Substitutions in an antibody Fv against an NAD(P)H-dependent oxidoreductase

The target was an NAD(P)H-dependent oxidoreductase from Actinomycetes, possibly one domain of it: MAHISTAHLTEHTEEQAAAAALRGELIDEFVNASAYLYTVPMYNLTMPSVFKAWLDQIVVVGRTVRPAPAAGRPAVLISARGGSYGPEAPYHGFDYVVPTLEAILGRAELLSLDVATVVPELTLAPHTASMAPLLPKHAASMAEAHDRARYLATALTKVAA

The starting Fv, numbered sequentially along each chain: VH: QVQLQQSGPELVRPGVSVKISCKGSGYTFTDYRMHWVKQSHAKSLEWIGVFVPRSDFTNYNQKFKGRATMTVDKSSSTAYMELARLTSEDSAIYYCARLLRDYYPERALAYWGQGTSVTVSS VL: DIVLTQSPASLAVSLGQRATISCRASESLSASGYNDLNWFQQKPGQPPKLLISAASTLRSGVPARFIGSGSGTDFSLNIHPVEEDDTAMYFCQQNILSPATFGGGTKLEIK

In silico complex, binder last:
């Protein structure tokens, strides 16, 4: 009980040190960027688990929140989805990607980025026979998304300059 | 109860600079971005830029970049906008404005200062 | 820059009637149901006053006779019934796609 193997302590300490170093690198990358582009597709109504894991490493009191050194920097969030979640869609209110990320990325109490969102919808329609009647809506959604992404890319270069 | 109080009118000659102040009260000053807007006549509203007190981040309308300088004094909850090399085209009312909310997607400029009249006269 | 085109440039409306002001954006202001188009009222000697945010959300303290609607590129402000206190300039504004821009304004007068 009083004696703990040095090998076990060394292995545990080395794993803890490696994890802390990786987190530090992710935070440094975030803090040092001038602008942000995130492509976060909807998987099962919410963000991919790997993106959430990264986000949980980045949101840190003392480094990225209070103080928030990135506050005001432009961010573009592109979130594609197989279905539709707008006000006229049957699943309206079930998008848990965009509202969640707008809050975490954009709130003054959190990362405080200047977030603009691009939401291509109905991405399953070209590959799904039963969605053929939605192909015109899919085409309109894609056209709007491309136009908005093009405009936002131009605006980002003006801020960086 | 949010209030934005601006400095008084300015009458200046061409070629000089003017610095306008905007004191915020009734809210946590550093939590909200400060915008500046120019109104040259009844139908001409132009955005000058935004200052983010948390990070000192600025984004200027390209039209004003290089002539307008936005700063803040966090200890006095006061924002400043300085406009250099004034011409008669700069005669206008200048406003500071704050967003309705502290988060996206809400970006409406809900709170405005009373305006500062700048007259550039030879 | 996003151009916001308001029409009409001015209108005169009898008390109790309906005033309709339109605002068209050169690019979509929508992202999956979010519409960042705001409406302001401005009286002489005063700063702009926010009436409507997010195309249709009424600001606290603004009378329910002000109704904002629209999406994408086409938006409108309806005032019904029009009252004498509504004599003012009206502006649409967007602040999602930098730089923030304003419409050219609509002057509303009571006949």
């Amino acid at each position: 009980m009083a004696h703990i193997s040095t090998a076990h302590l060394t292995e545990h300490t080395e794993e803890q040190a490696a994890a802390a170093a990786l987190r530090g690198e992710l935070i440094d990358e975030f803090v040092n960027a001038s602008a942000y582009l995130y492509t976060v597709p909807m998987y099962n109504l919410t963000m991919p688990s790997v993106f959430k894991a990264w986000l949980d490493q980045i949101v840190v009191v003392g480094r990225t929140v209070r103080p928030a050194p990135a506050a005001g920097r432009p961010a573009v969030l592109i979130s594609a989805r197989g279905g539709s979640y707008g006000p006229e869609a049957p699943y309206h209110g079930f998008d848990y990607v965009v509202p969640t990320l707008e809050a975490i990325l954009g709130r003054a109490e959190l990362l405080s980025l200047d977030v603009a969102t691009v939401v291509p919808e109905l991405t399953l329609a070209p590959h799904t026979a039963s969605m053929a009647p939605l192909l015109p809506k899919h085409a309109a959604s894609m056209a709007e998304a491309h136009d908005r992404a093009r405009y936002l890319a131009t605006a980002l270069t003006k801020v960086a300059a | 109860q949010v209030q934005l109080q601006q400095s008084g009118p300015e009458l200046v000659r061409p070629g000089v600079s003017v610095k306008i102040s905007c004191k915020g009260s009734g809210y946590t000053f550093t939590d909200y971005r400060m915008h500046w807007v120019k109104q040259s006549h009844a139908k001409s509203l132009e955005w000058i830029g935004v200052f983010v007190p948390r990070s000192d981040f600025t984004n200027y309308n390209q039209k004003f970049k290089g002539r307008a300088t936005m700063t803040v004094d966090k200890s006095s909850s006061t924002a400043y906008m300085e406009l250099a090399r004034l011409t008669s085209e700069d005669s206008a009312i200048y406003y500071c404005a704050r967003l309705l909310r502290d988060y996206y997607p809400e970006r409406a400029l809900a709170y405005w200062g009373q305006g500062t009249s700048v007259t550039v006269s030879s | 820059d996003i151009v916001l085109t308001q029409s009409p440039a001015s209108l005169a409306v009898s008390l109790g009637q309906r005033a309709t002001i339109s605002c068209r954006a050169s690019e979509s202001l929508s992202a999956s149901g979010y519409n960042d188009l705001n409406w302001f009222q401005q009286k002489p000697g005063q700063p702009p006053k926010l009436l409507i945010s997010a195309a249709s959300t009424l600001r606290s303290g603004v009378p329910a006779r002000f109704i904002g609607s629209g999406s994408g590129t086409d938006f409108s402000l309806n005032i019904h019934p029009v009252e004498e206190d509504d004599t003012a300039m009206y502006f649409c504004q967007q602040n999602i796609l930098s730089p923030a821009t304003f419409g050219g304004g609509t002057k509303l007068e009571i006949k």

Nothing was measured in a laboratory; every structure and every effect came from a computer prediction of the interface.

1. The first mutant combined VH S55E and F57L in CDR-H2. VH Ser55 had rested against target Ala71 and hydrogen-bonded to its backbone, while VH Phe57 had covered target Gly72, Arg73, Pro74 and Val159. Predicted affinity decreased sharply, and the starting design remained the parent. No reliable complex emerged. Glutamate may have been too long for the backbone contact, or leucine a poor replacement for the flat ring.

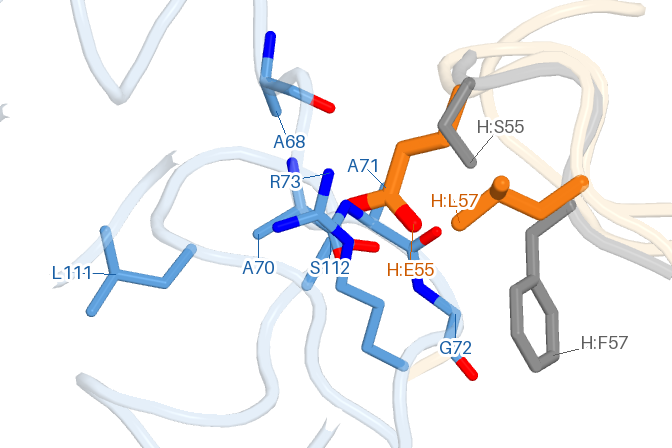
VH S55E and F57L overlaid on the parent's pose near target Ala71, Gly72 and Arg73, with old side chains gray, new ones orange and target residues blue. Here and below, any dashes link polar atoms that lie close in one sampled model; the text goes by what most predictions agree on, which may be fewer bonds.

2. VL A31S added a hydroxyl to a CDR-L1 residue that had grazed target Thr117 and Arg148. The result was a predicted gain, and this mutant became the parent. The serine also brushed target Val118 and Val119, and neighboring VL Ser30 gained a hydrogen bond from its backbone to target Arg148. A small polar side chain probably helped the loop settle against this strand.

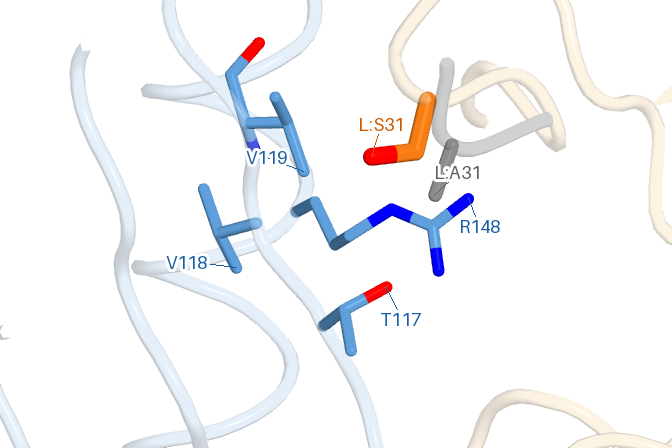
VL A31S with target Thr117, Val118, Val119 and Arg148.

3. VL E27Y and L29K came together in CDR-L1. VL Glu27 had sat near the similarly charged target Asp147, and VL Leu29 had just reached target Arg148. A large predicted loss followed. The tyrosine lay against target Tyr151 and the lysine skimmed target Glu144 and Arg148, while VL Ser28 lost its packing with target Glu144. Placing lysine near arginine, or removing a leucine that supported the loop, may have outweighed any relief of acidic repulsion.

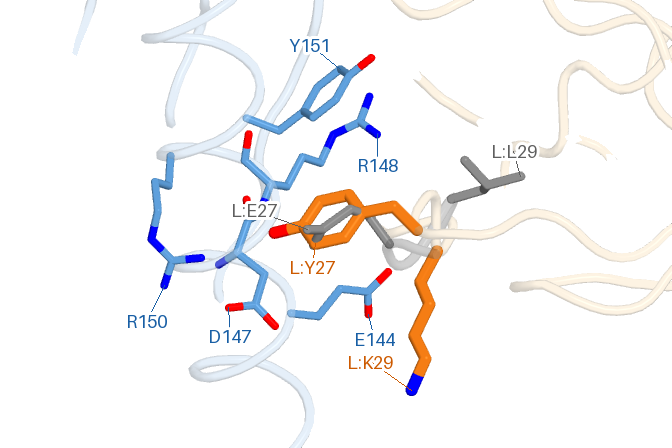
VL E27Y and L29K with target Glu144, Asp147, Arg148 and Tyr151.

4. VH V52P in CDR-H2 was paired with VH Y104H in CDR-H3. The valine had contacted target Ala71 and Gly72, and the tyrosine target Val115. Predicted affinity fell steeply, and the mutant could not be placed with confidence. Proline may have distorted CDR-H2, or histidine offered too little packing surface; the two effects could not be separated.

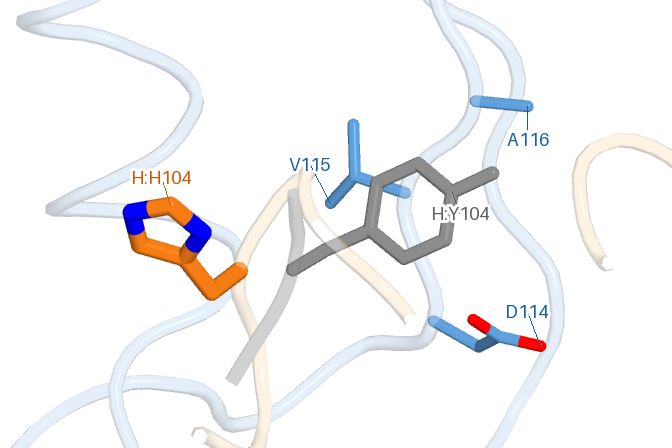
VH Y104H overlaid on the parent's pose near target Asp114, Val115 and Ala116.

5. VL S30F enlarged the CDR-L1 residue whose backbone bonded to target Arg148. Predicted affinity decreased. That bond survived and some contacts appeared elsewhere, but VH Arg33 lost its salt bridge to target Asp114, and VL Ser28 its packing with target Glu144. The ring found no partner of its own and may have shifted the Fv.

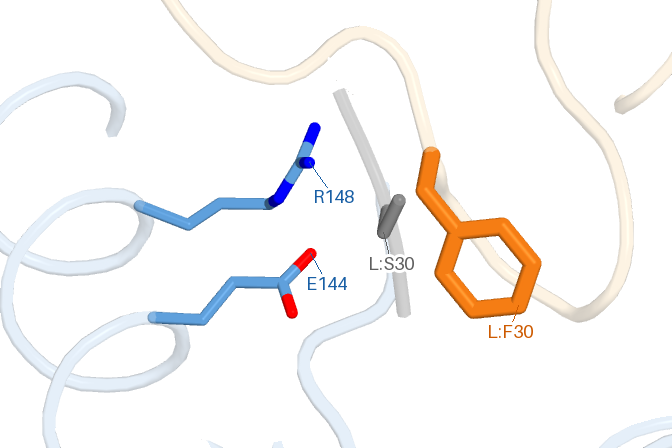
VL S30F with target Glu144 and Arg148.

6. VL Y34D replaced a CDR-L1 tyrosine that had lightly touched target Pro87 and His92. Predicted affinity was essentially unchanged, and the parent was retained. The aspartate made no lasting contact, and the ring had apparently contributed little.

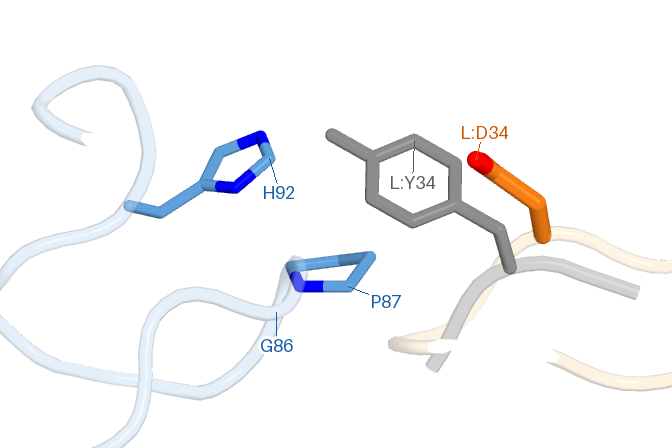
VL Y34D with target Gly86, Pro87 and His92.

7. VH R54N and F57Y altered CDR-H2, where the arginine had leaned on target Ala108 and the phenylalanine on target Gly72 and Arg73. The pair brought a large predicted loss. With no trustworthy model of the complex, contacts could not explain it. An added hydroxyl might have crowded the target loop, but neither substitution was tested alone.

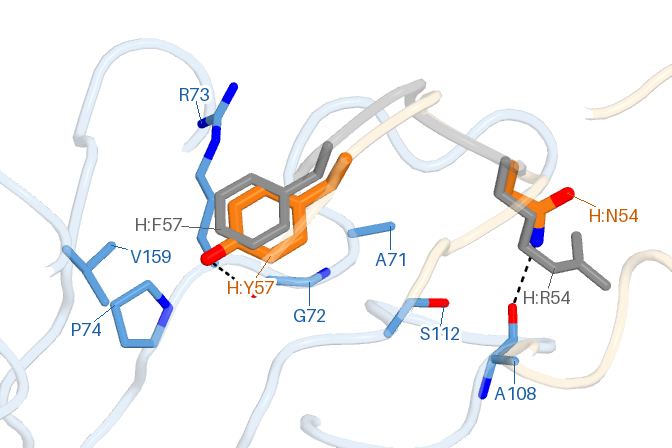
VH R54N and F57Y with target Gly72, Arg73, Pro74 and Ala108.

8. VL L97T changed a CDR-L3 leucine that had nestled against Tyr151 and Leu152 on a target helix. This single substitution greatly decreased predicted affinity and left no dependable binding arrangement. Threonine, being shorter and more polar, probably could not cover the hydrophobic face of the helix.

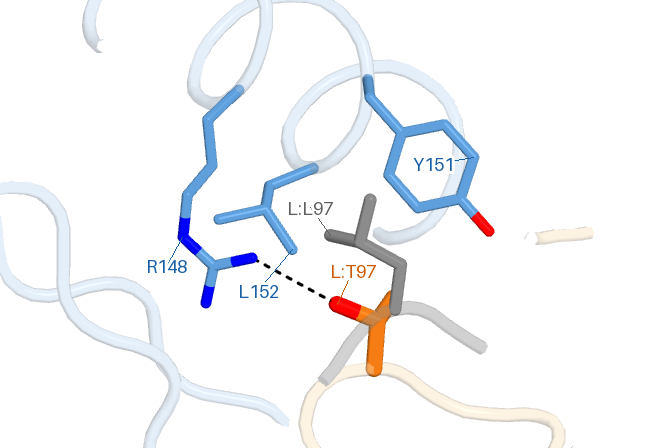
VL L97T with target Arg148, Tyr151 and Leu152.

9. VL D36S removed a CDR-L1 charge that had made no consistent contact with the target. The predicted loss was large, and the Fv's placement became uncertain. Direct contacts did not account for this. The aspartate may have organized the binder's loops or attracted target Arg148 from a distance.

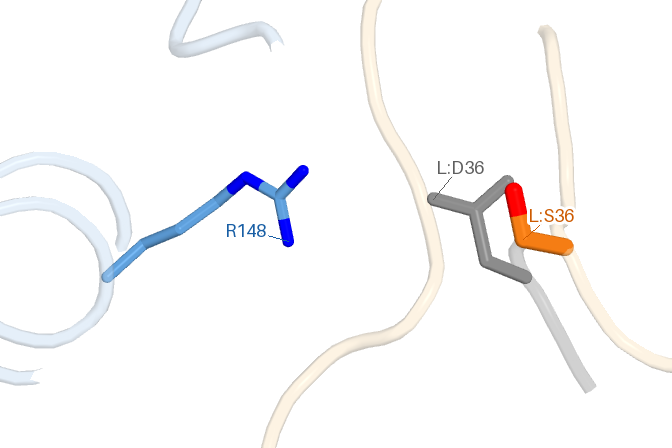
VL D36S with target Arg148.

10. VH S55T in CDR-H2 accompanied VL G33Q in CDR-L1. The serine had touched target Pro69 and Ala71, bonding to the latter's backbone, and the glycine had grazed target Pro87. Predicted affinity dropped far below the parent's, with no convincing complex. Both substitutions added bulk, so either crowding at VH 55 or lost backbone freedom at VL 33 could have been responsible.

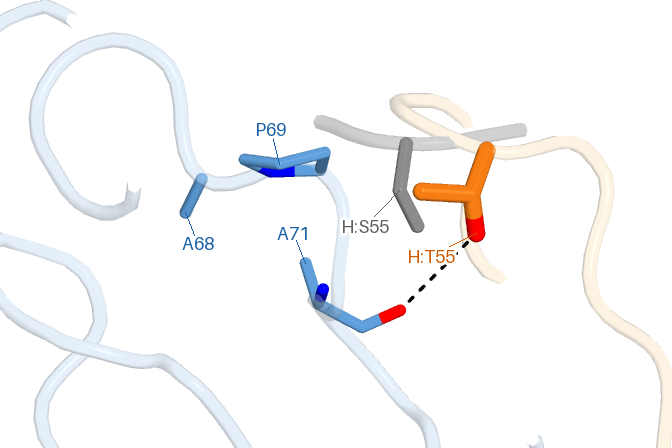
VH S55T with target Ala68, Pro69 and Ala71.

11. VL S98T and P99L changed adjacent CDR-L3 residues. The serine had only brushed target Tyr151 and Ala155, and the proline had lacked a stable target partner. Predicted affinity increased, and both joined VL A31S in the parent. VL Thr98 hydrogen-bonded to target Asp114 through backbone and side chain, while VL Leu99 packed against target Ala155 and Val159. Elsewhere, VH Asn59 reached target Val159 and VL Asp1 formed a salt bridge with target Lys158, although VL Ser30 lost its bond to target Arg148. Together the substitutions probably matched both the acidic strand residue and the nonpolar helix surface.

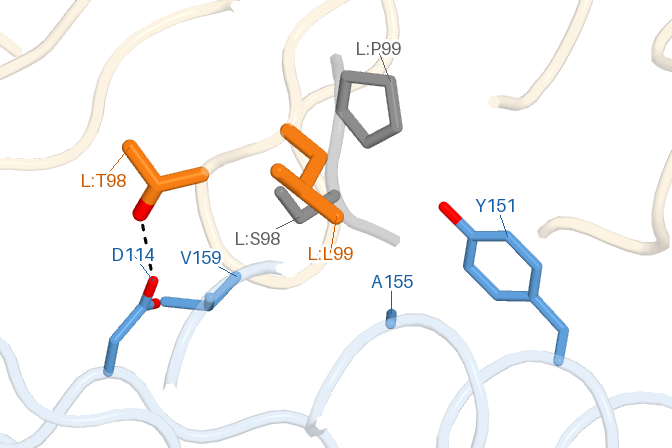
VL S98T and P99L with target Asp114, Tyr151, Ala155 and Val159.

12. VH R107N in CDR-H3 and VL T98K replaced two partners of target Asp114, which had held it by a salt bridge and by hydrogen bonds, respectively. The outcome was a large predicted loss. The lysine made its own salt bridge to that aspartate, but the asparagine had no persistent contact, and VL Leu97 came away from target Ala155. Supplying the positive charge from another loop apparently did not replace the original geometry.

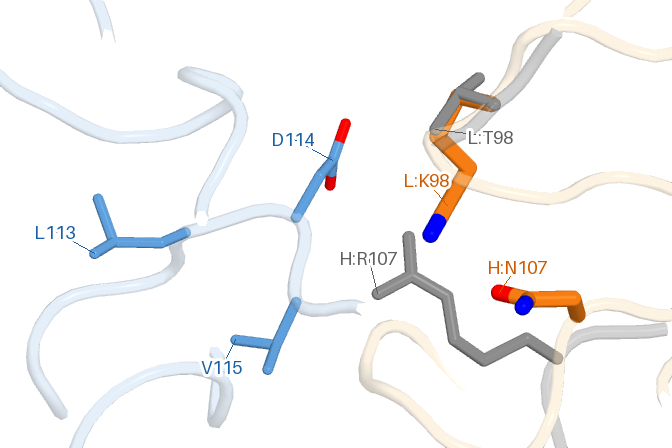
VH R107N and VL T98K with target Leu113, Asp114 and Val115.

13. VH R54N and VL Y34D were next tried together. The arginine had bonded to the backbone of target Ala108, while the tyrosine had made no regular contact. A predicted gain made this mutant the parent. VH Asn54 settled against target Ala71, and VL Asp34 stayed unengaged. In CDR-H3, VH Asp102 took over the bond to target Ala108, and VH Tyr103 gained packing with target Ala103 while losing a hydrogen bond to target Arg107. The shorter asparagine may have made room for CDR-H3. Since VL Y34D alone had been neutral, VH R54N seemed the likelier cause, which also cast suspicion on VH F57Y in mutant 7, though both earlier tests used a different parent.

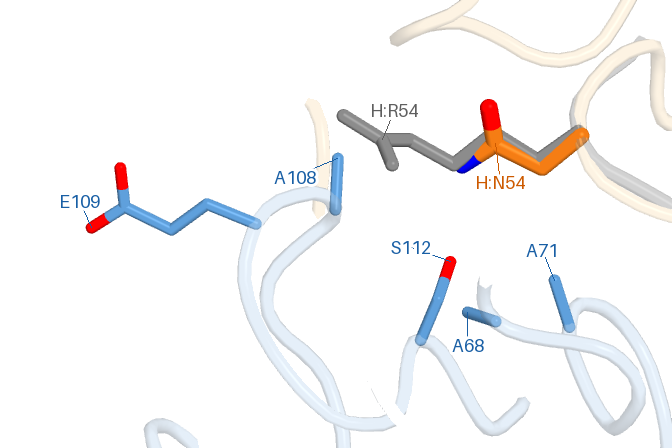
VH R54N with target Ala71, Ala108 and Glu109.

14. VH F57V and Y104F trimmed two aromatic residues. VH Phe57 had lain across target Gly72 and Arg73, and VH Tyr104 had skimmed target Glu102 and Val115. Predicted affinity decreased, so the parent stood. VH Phe104 packed against target Glu102, but VH Val57 scarcely reached target Ala71, and nearby contacts with target Pro69, Ala103 and Val159 made by VH were lost. Removal of the ring at VH 57 was a plausible cause, though it was not isolated.

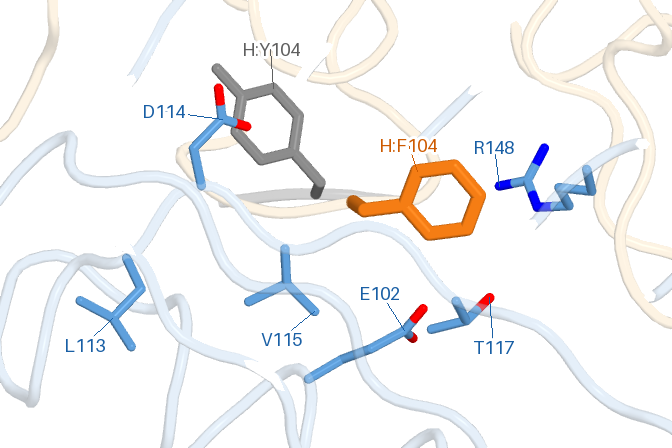
VH Y104F with target Glu102, Asp114 and Val115.

The best design was mutant 13, carrying VH R54N and VL A31S, Y34D, S98T and P99L, with a large predicted gain over the start: VH: QVQLQQSGPELVRPGVSVKISCKGSGYTFTDYRMHWVKQSHAKSLEWIGVFVPNSDFTNYNQKFKGRATMTVDKSSSTAYMELARLTSEDSAIYYCARLLRDYYPERALAYWGQGTSVTVSS VL: DIVLTQSPASLAVSLGQRATISCRASESLSSSGDNDLNWFQQKPGQPPKLLISAASTLRSGVPARFIGSGSGTDFSLNIHPVEEDDTAMYFCQQNILTLATFGGGTKLEIK

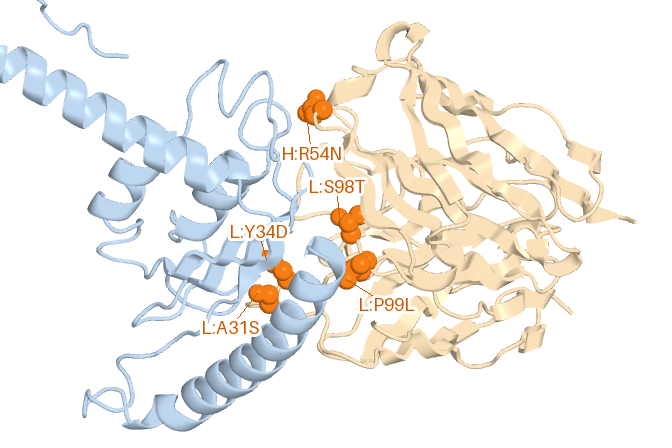
The final complex, with the target pale blue, the binder pale orange and side chains that differ from the start as orange spheres.

Overall, the predictions favored hydrophobic side chains in CDR-L3 against the target helix bearing Leu152, Ala155, Leu156 and Val159. Leucine at VL 97 had the clearest support, and leucine at VL 99 helped in combination with threonine at VL 98. Target Asp114 was best served by polar partners, finally VL Thr98 and VH Arg33, with VH Arg107 bonding to the adjacent Val115 backbone. Farther along that strand, target Thr117 suited a small hydroxyl at VL 31.

At the target loop from Pro69 to Arg73, the favored CDR-H2 had compact residues at VH 52, 54 and 55 and phenylalanine at VH 57, although all that evidence came from paired substitutions. VH Asp102 and Tyr103 covered the target stretch from Glu102 to Ala108. The predictions disfavored a small polar residue at VL 97, a bulky ring at VL 30, and moving the positive charge from VH 107 to VL 98. They also favored keeping VL Asp36, which showed that a residue without steady target contact could still matter.